The binder covers a largely hydrophobic helical surface, edged with basic side chains, and a neighboring patch of aromatic strand residues on the putative glycosyltransferase EpsJ from Campylobacter ureolyticus.

Target sequence: MIYLISVIVPVYNVEKYLKKCVQSIINQTYKNLEIILVDDGSSDNSGKICDEFAQKDNRIKVIHKTNGGLSDARNAGLDAMSGKWVSFVDSDDFVSPYYIENLLNLSLKTNSDISITSFKYVFENNEDGISAKIDENDSVLTHEKDEFLSQIFYSKLYDIGATRKLFKKELFNGLRFPKGEISEDLAIIPYVFKNANKVVFCDKKDYFYLLRSDSISRTNVFSQKNLFMFKALNDLKSNFINYKKTLRAINFYENLVNLAAAVRFGDDYKPYKKPLKFKDFIETLFNKNVKFTHKIYFLLYFCFGYKICARIWKFHKKSRK

Starting minibinder, with two helices: GPDWPDPFAFEFIKAFFLYLIYLYFMRLIRRAGGAEARRLRRRLDRTLAYYSRQFDELRAELP

Modelled complex:
């Protein structure tokens, strides 16, 4: 049976990148697509580009709306979709020709509710995404409830993000992205995964994050509005109380967020800072699910403390100007 | 792209490595004088740019 698959593309002021993104979706080997371009009140030529594509390909639907942010644009796409499956593609990224076919075949072959492939950073706007159809030589991993719920917080194989995934539509029943620039995925994606019974992953690099010179140098702002993130984490602990591996992963993720905030904001962050306990530090070092780079970061923080780490970060920000 | 704070952890490791290089060269520059100090400063700038680029390329290859 050929399923209709909805691809939701939030669009906001991306005229330089949008054509490559949309063309990569048009060129998918899997043809039964509904392509929903959500123009979130762009002030550049992005909205016009969306309309031009819709005139060339009848699978493309365009929604023009007033600016409401990434969550609002994704929600508009979710509300408009007719597909049995959904994938999200960010408008400044692009995908291999096999992106959808690989994800759907993974899901169907393993009877999984969510399929996930890998990604690669690309540095130039004209780089081609080269990938291949998944074959018998590719390693395919399936995960059950507590395992896949924990993995999205450790981010070793796959992360909490909405992209590079194919979801059954019904996983979003009763769930929408909340407004907010920080932690939008954190507030919804774990609950989408909680509705799933099986997840499949293959390390095929089908999704290409375009690294722009300004995105590498762009400073993430961590403010008192990050209280939303910590509230979302507390809600997760409450709602995942029966998933022991996942609770360990959420604790790790909370520590990582606290350490990053402490380094970036120093004493301005102290009202919300939770100290890194020695027990949690040791747990992190010996936990095989934790990425090596995260272990190194925890080690540097524990050895030098937040004052030295914050000084190093301030120097780094200044030198990037 | 990937969710914060995962990108932050890698960028901080990069920041830490570059800072150690900076401290090493500044110790040498303070001991040197005149033309040698200027030569060391130019070498520092080139070395920082080189390793910054290496970290950025490595990040693009890592999951």
């Amino acid at each position: 049976m050929i399923y209709l698959i909805s691809v939701i593309v939030p669009v906001y002021n991306v005229e330089k990148y949008l054509k490559k993104c949309v063309q990569s979706i048009i060129n998918q080997t899997y043809k039964n697509l509904e392509i929903i371009l959500v123009d979130d009140g762009s002030s550049d030529n992005s909205g016009k580009i969306c309309d031009e594509f819709a005139q060339k390909d009848n699978r493309i639907k365009v929604i023009h709306k007033t600016n409401g942010g990434l969550s609002d644009a994704r929600n508009a796409g979710l509300d408009a979709m007719s597909g049995k499956w959904v994938s999200f593609v960010d408008s400044d990224d692009f995908v291999s020709p096999y992106y959808i076919e690989n994800l759907l075949n993974l899901s169907l072959k393993t009877n999984s509710d969510i399929s996930i492939t890998s990604f690669k950073y690309v540095f130039e706007n004209n780089e081609d995404g080269i990938s291949a159809k998944i074959d018998e030589n590719d390693s395919v991993l399936t995960h059950e409830k507590d395992e896949f719920l924990s993995q999205i917080f450790y981010s070793k194989l796959y992360d909490i993000g909405a992209t590079r995934k194919l979801f059954k539509k019904e996983l979003f029943n009763g769930l929408r992205f909340p407004k907010g620039e920080i932690s939008e995925d954190l507030a919804i994606i774990p609950y989408v995964f909680k509705n799933a019974n099986k997840v499949v992953f293959c390390d095929k690099k089908d999704y290409f994050y375009l690294l722009r010179s300004d995105s590498i140098s762009r400073t993430n702002v961590f403010s008192q509005k990050n209280l939303f993130m910590f509230k979302a984490l507390n809600d997760l602990k409450s709602n995942f109380i029966n998933y022991k591996k996942t609770l360990r992963a959420i604790n790790f993720y909370e520590n990582l967020v606290n350490l990053a905030a402490a380094v970036r904001f120093g004493d301005d962050y102290k009202p919300y800072k939770k100290p890194l306990k020695f027990k949690d530090f040791i747990e992190t070092l010996f936990n095989k699910n934790v990425k090596f780079t995260h272990k190194i970061y925890f080690l540097l923080y524990f050895c030098f403390g937040y004052k030295i780490c914050a000084r190093i970060w301030k120097f780094h920000k200044k030198s990037r100007k | 792209g990937p969710d914060w704070p995962d990108p932050f952890a890698f960028e901080f490791i990069k920041a830490f490595f570059l800072y150690l290089i900076y401290l090493y060269f500044m110790r040498l520059i303070r001991r040197a004088g005149g033309a040698e100090a200027r030569r060391l400063r130019r070498r520092l700038d080139r070395t920082l740019a080189y390793y910054s680029r290496q970290f950025d390329e490595l990040r693009a290859e890592l999951p």

Residues numbered up to 63 here are the binder's, and all higher numbers are the target's. Structures and outcomes alike come from comparing computed models, not from measurement.

## Mutant 1: E57S

E57, on the binder's second helix, only grazes target F123. With serine there, the design is predicted to bind more tightly and becomes the parent sequence, on which further changes are made. S57 grazes the same ring, so the contacts do not explain the gain.

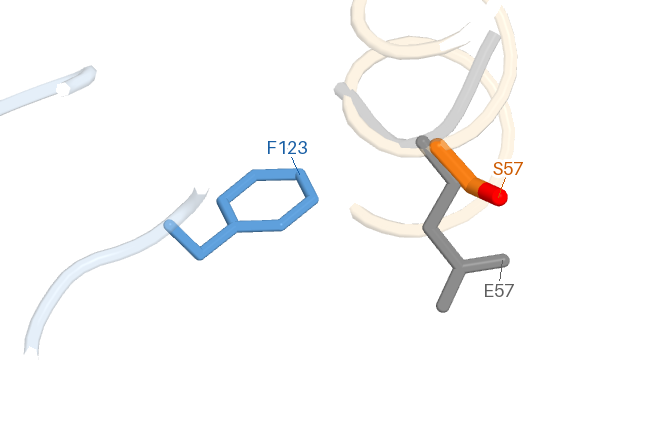
E57S beside target F123, with the old side chain gray, the new one orange and target residues blue. Dashes in these pictures mark polar contacts in a single prediction; some don't hold up in repeat predictions, and the text doesn't count them.

## Mutant 2: F8I+D56E

F8, on the first helix, nestles among target A260, V263, R264, Y297 and W313, while D56 rests against F123. The mutant is predicted to bind far more weakly and is dropped. It has no reliable pose. Losing the well-surrounded ring is a plausible cause, though neither change is tested alone.

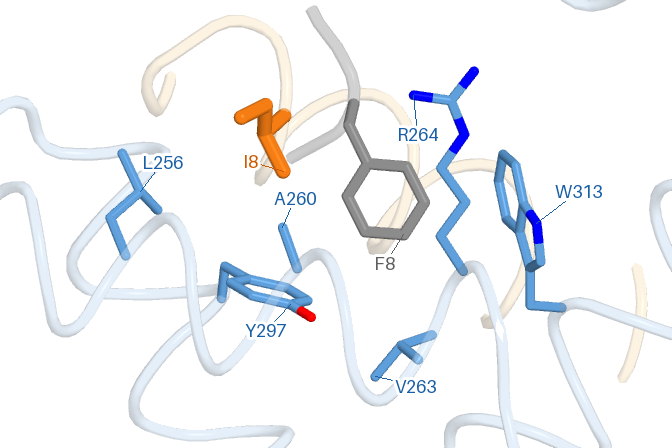
F8I overlaid on the parent's pose, near target A260, V263, R264, Y297 and W313.

## Mutant 3: P5A+A60I

In the parent sequence, P5 touches target L256 and A60 touches Y121. Predicted binding is tighter, and both changes carry forward. A5 reaches V257 as well as L256, and I60 lies against F123 instead of Y121. Either could improve the nonpolar fit.

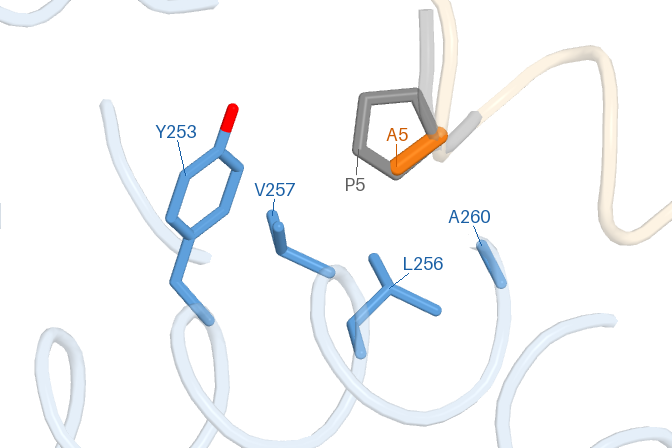
P5A with target Y253, L256, V257 and A260.

## Mutant 4: P7A+F12Y+I13V

P7 brushes target Y121 and I216, F12 fills a pocket of V263, Y297, L300, C309, I312 and W313, and I13 meets T293 and I296. This combination is predicted to bind more weakly, so the parent sequence stays. A7 makes no lasting contact, Y12 keeps the same neighbors, and V13 trades T293 for Y297. A hydroxyl in a greasy pocket may be costly, but the other changes could contribute.

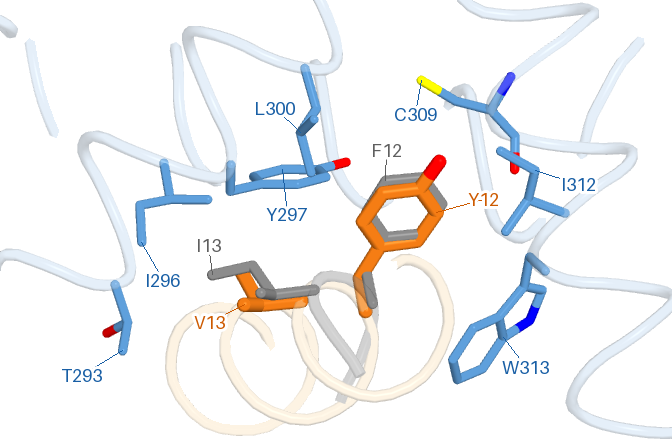
F12Y+I13V among target T293, I296, Y297, L300 and W313.

## Mutant 5: E11L

E11 forms a salt bridge with target R320, hydrogen-bonds to H316 and lies against I216 and W313. Leucine alone makes predicted binding far weaker and is discarded. The binder can no longer be placed with confidence, probably because a hydrocarbon cannot replace the carboxylate's polar bonds.

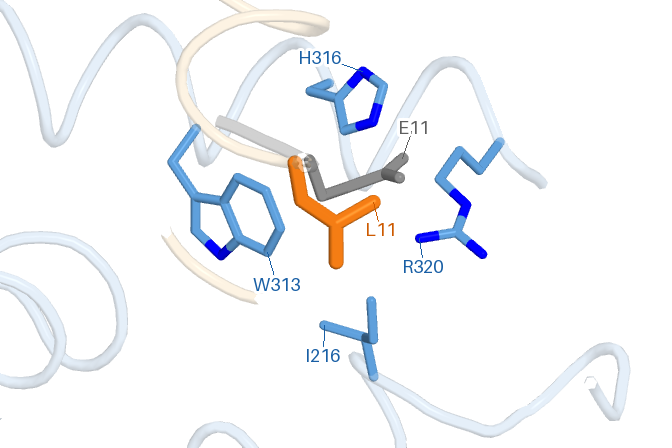
E11L overlaid on the parent's pose, near target I216, W313, H316 and R320.

## Mutant 6: A15M+F16I

A15 sits against target H316, and F16 covers L300, F304 and I312. The pair is predicted to bind far more weakly and is not kept. No dependable pose emerges. Methionine may crowd a spot that suits alanine, or isoleucine may fit poorly.

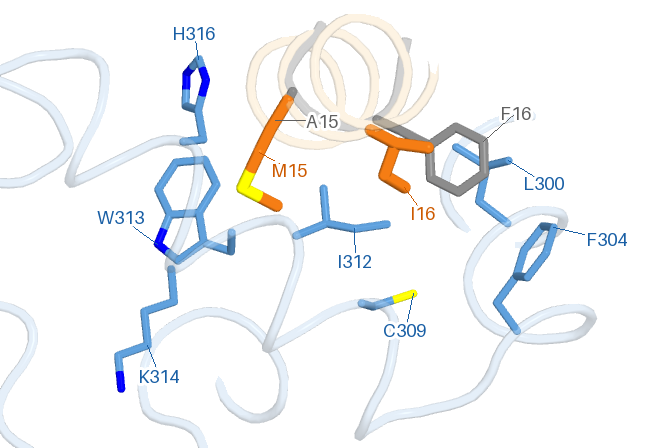
A15M+F16I overlaid on the parent's pose, near target L300, F304, I312 and H316.

## Mutant 7: L48R+S57E+P63W

L48 and S57 have no stable target contact in the parent sequence, and the terminal P63 just reaches K291. The mutant is predicted to bind more tightly and becomes the parent sequence, undoing the first change. R48 hydrogen-bonds to target S319, W63 lies on F119 and Y121, and the restored E57 has no steady partner. The new hydrogen bond and aromatic packing are both plausible sources of the gain.

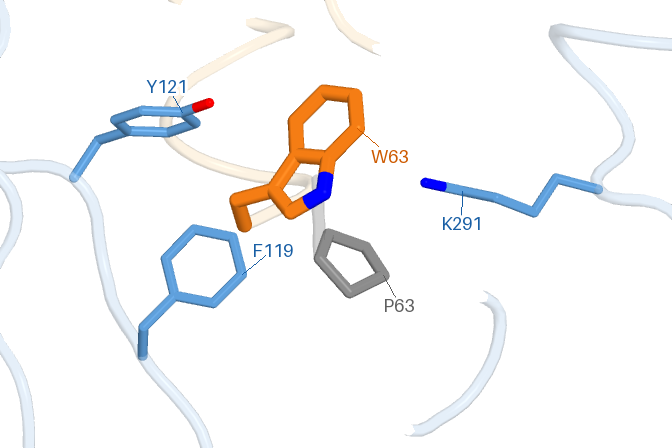
P63W with target F119, Y121 and K291, the old binder overlaid on the new pose.

## Mutant 8: F10A+E11F

F10 only skims target T293, whereas E11 holds its bonds to H316 and R320. Weaker binding is predicted, and the parent sequence stands. A10 loses touch with the target, and F11 contacts only W313. Loss of the glutamate's polar bonds is again the likely cost.

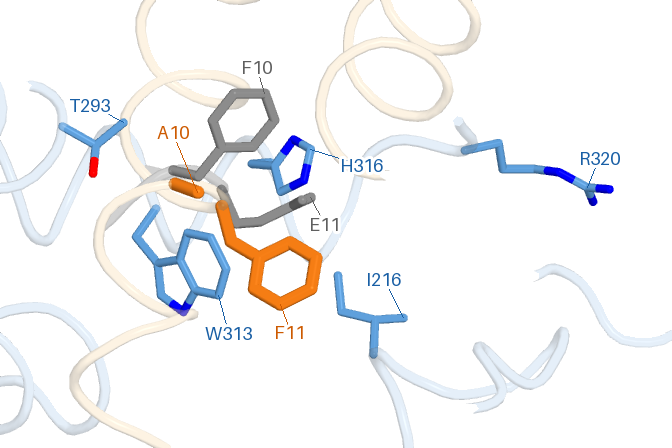
F10A+E11F with target I216, T293, W313, H316 and R320.

## Mutant 9: D6Y+E11Y

D6 pairs with target K291 and hydrogen-bonds to H294, much as E11 does with R320 and H316. The double tyrosine mutant is predicted to bind more weakly and is set aside. Y6 touches S155, Y253, L256 and H294, hydrogen-bonds to the F153 backbone, and bonds to H294 through its own backbone. Y11 keeps only I216 and W313. The added contacts apparently do not repay the lost salt bridges.

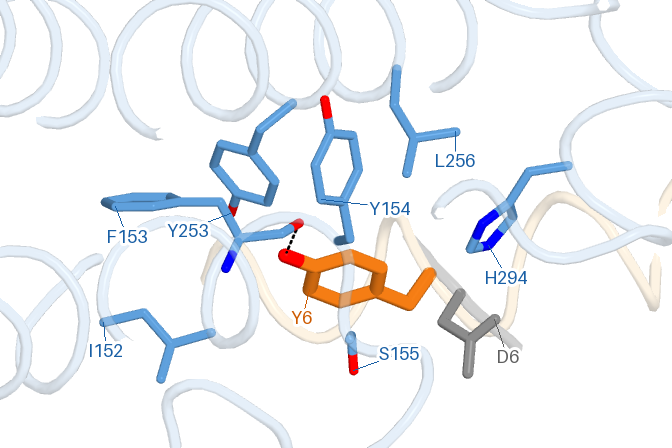
D6Y with target F153, S155, Y253, L256 and H294.

## Mutant 10: D3V+F12L+R48L

D3 rests on target Y253, F12 occupies its pocket, and R48 bonds to S319. Predicted binding is far weaker, so none of these changes is kept. V3 shifts to D159, L12 retains only Y297 and W313, and L48 has no steady partner. An underfilled pocket and the missing hydrogen bond may both matter.

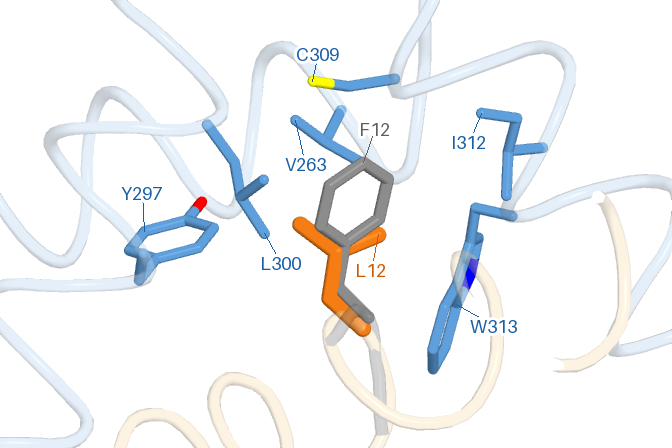
F12L among target V263, Y297, L300, C309, I312 and W313.

## Mutant 11: A5I+F12S+Y22F

A5 contacts target L256 and V257, F12 sits in its pocket, and Y22 leans on F315. This mutant is predicted to bind far more weakly and is dropped. Its placement is uncertain. Small, polar serine seems a poor match for the pocket, although the other changes cannot be excluded.

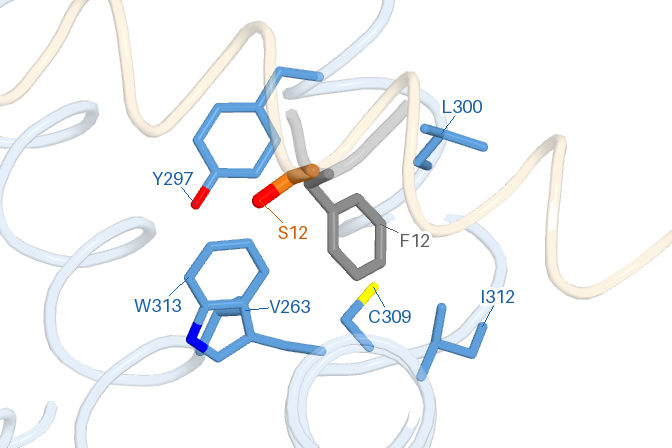
F12S with target V263, Y297, L300, C309, I312 and W313.

## Mutant 12: F8I+Y22I+W63R

F8 spans the target site between A260 and W313, Y22 touches F315, and W63 covers F119 and Y121. The prediction is for much weaker binding, leaving the parent sequence in place. I8 reaches only A260 and R264, while I22 still meets F315. R63 keeps both aromatic neighbors and adds a backbone hydrogen bond to K205, but brings its charge near R164 and K291. Lost packing and charge repulsion could each contribute.

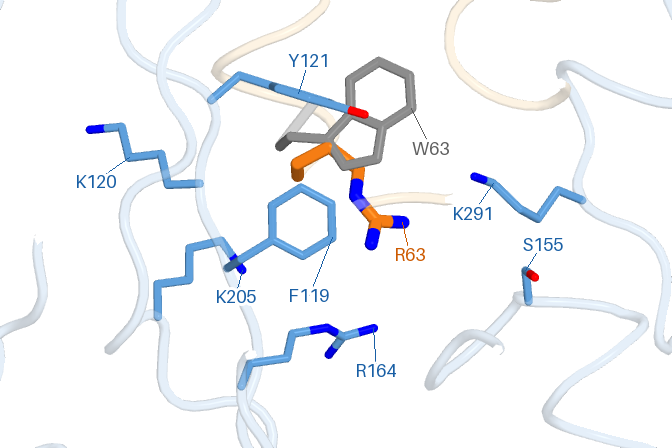
W63R with target F119, Y121, R164, K205 and K291.

## Mutant 13: F8N+L18Y+R48Y

F8 fills its site beside target V263 and W313, L18 brushes H316, and R48 bonds to S319. With all three replaced, the design is predicted to bind far more weakly and is discarded. Y18 settles against H316, but N8 and Y48 make only glancing contacts. The result fits a need for the ring at position 8, without isolating it.

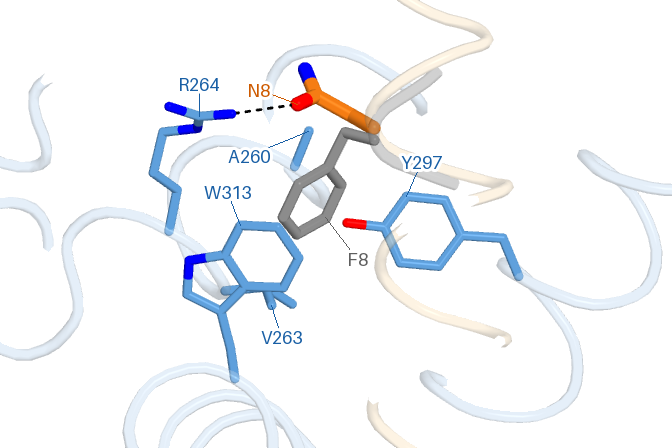
F8N among target A260, V263, R264, Y297 and W313.

## Mutant 14: P2V+A15N+R59D

P2 grazes target D159 and Y209, A15 touches H316, and R59 lies on Y121. Binding is predicted to be far weaker, and the parent sequence is retained. V2 only skims Y121 and Y209, and D59 loses contact. N15 touches W313 and hydrogen-bonds to H316, yet E11 loses I216 and F12 loses W313. The larger residue at 15 may disturb its neighbors, and removing R59 may add to the cost.

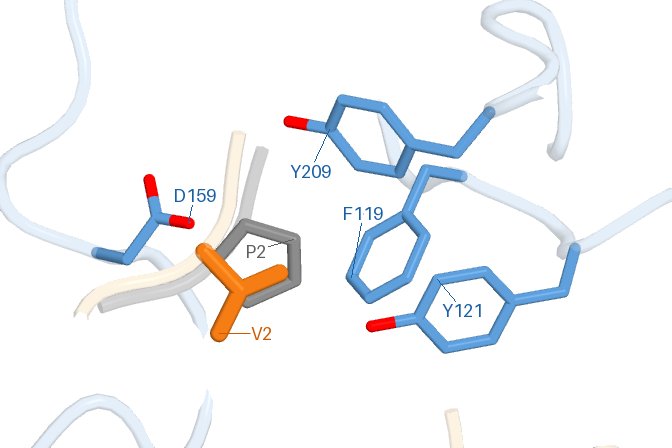
P2V with target F119, Y121, D159 and Y209.

## Mutant 15: F16V

F16 lies across target L300, F304 and I312. The valine mutant is predicted to bind about as tightly, and the parent sequence keeps F16. V16 touches the same residues, suggesting that this patch does not need a ring. That points toward A15M in mutant 6, though isoleucine is not tested alone.

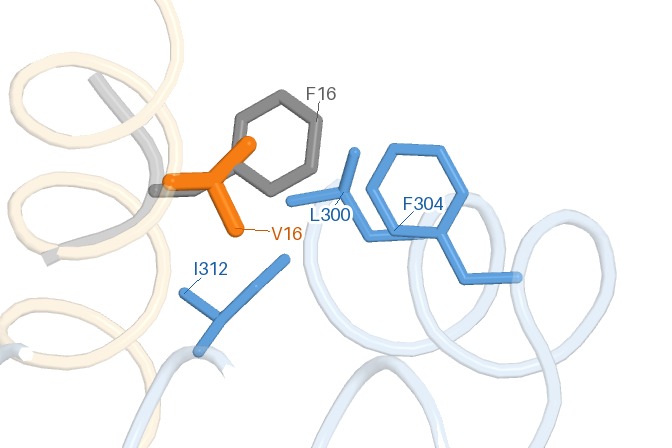
F16V against target L300, F304 and I312.

## Mutant 16: F12A

F12 contacts target V263, Y297, L300, C309, I312 and W313. Trimmed to alanine here, the design is predicted to bind far more weakly and is not kept. No trustworthy pose remains. This single change shows that the prediction depends on F12, most likely because its ring fills the pocket, consistent with the tyrosine, leucine and serine mutants.

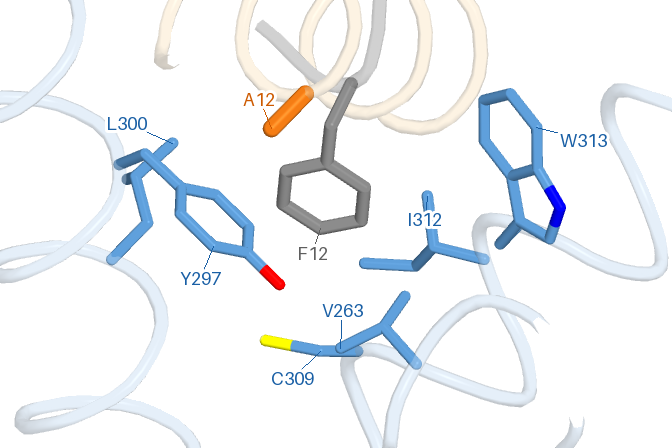
F12A overlaid on the parent's pose, among target V263, Y297, L300, C309, I312 and W313.

## What the target favors

The best design is mutant 7, which differs from the start by P5A+L48R+A60I+P63W. It is predicted to bind far more tightly than the start, with a confidently modelled interface.

Final sequence: GPDWADPFAFEFIKAFFLYLIYLYFMRLIRRAGGAEARRLRRRLDRTRAYYSRQFDELRIELW

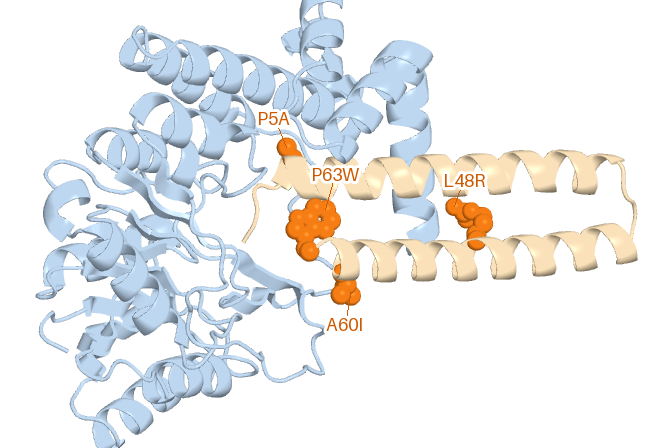
The final complex, with the target pale blue, the binder pale orange and side chains that differ from the start as orange spheres.

The predictions favor a first helix with phenylalanine at 12 in the hydrophobic pocket and glutamate at 11 beside target H316 and R320, each backed by a single change. Combined changes suggest also keeping phenylalanine at 8, aspartate at 6 near target K291, and small alanines at 5 and 15. Position 16 accepts either phenylalanine or valine.

Toward the binder's C-terminus, the models favor arginine at 48 near target S319, with R59, I60 and W63 covering the aromatic patch of F119, Y121 and F123, though none is tested alone. They argue against small or polar residues at 8 and 12, hydrophobic or aromatic replacements for E11, and, less certainly, extra bulk at 15 or positive charge at 63.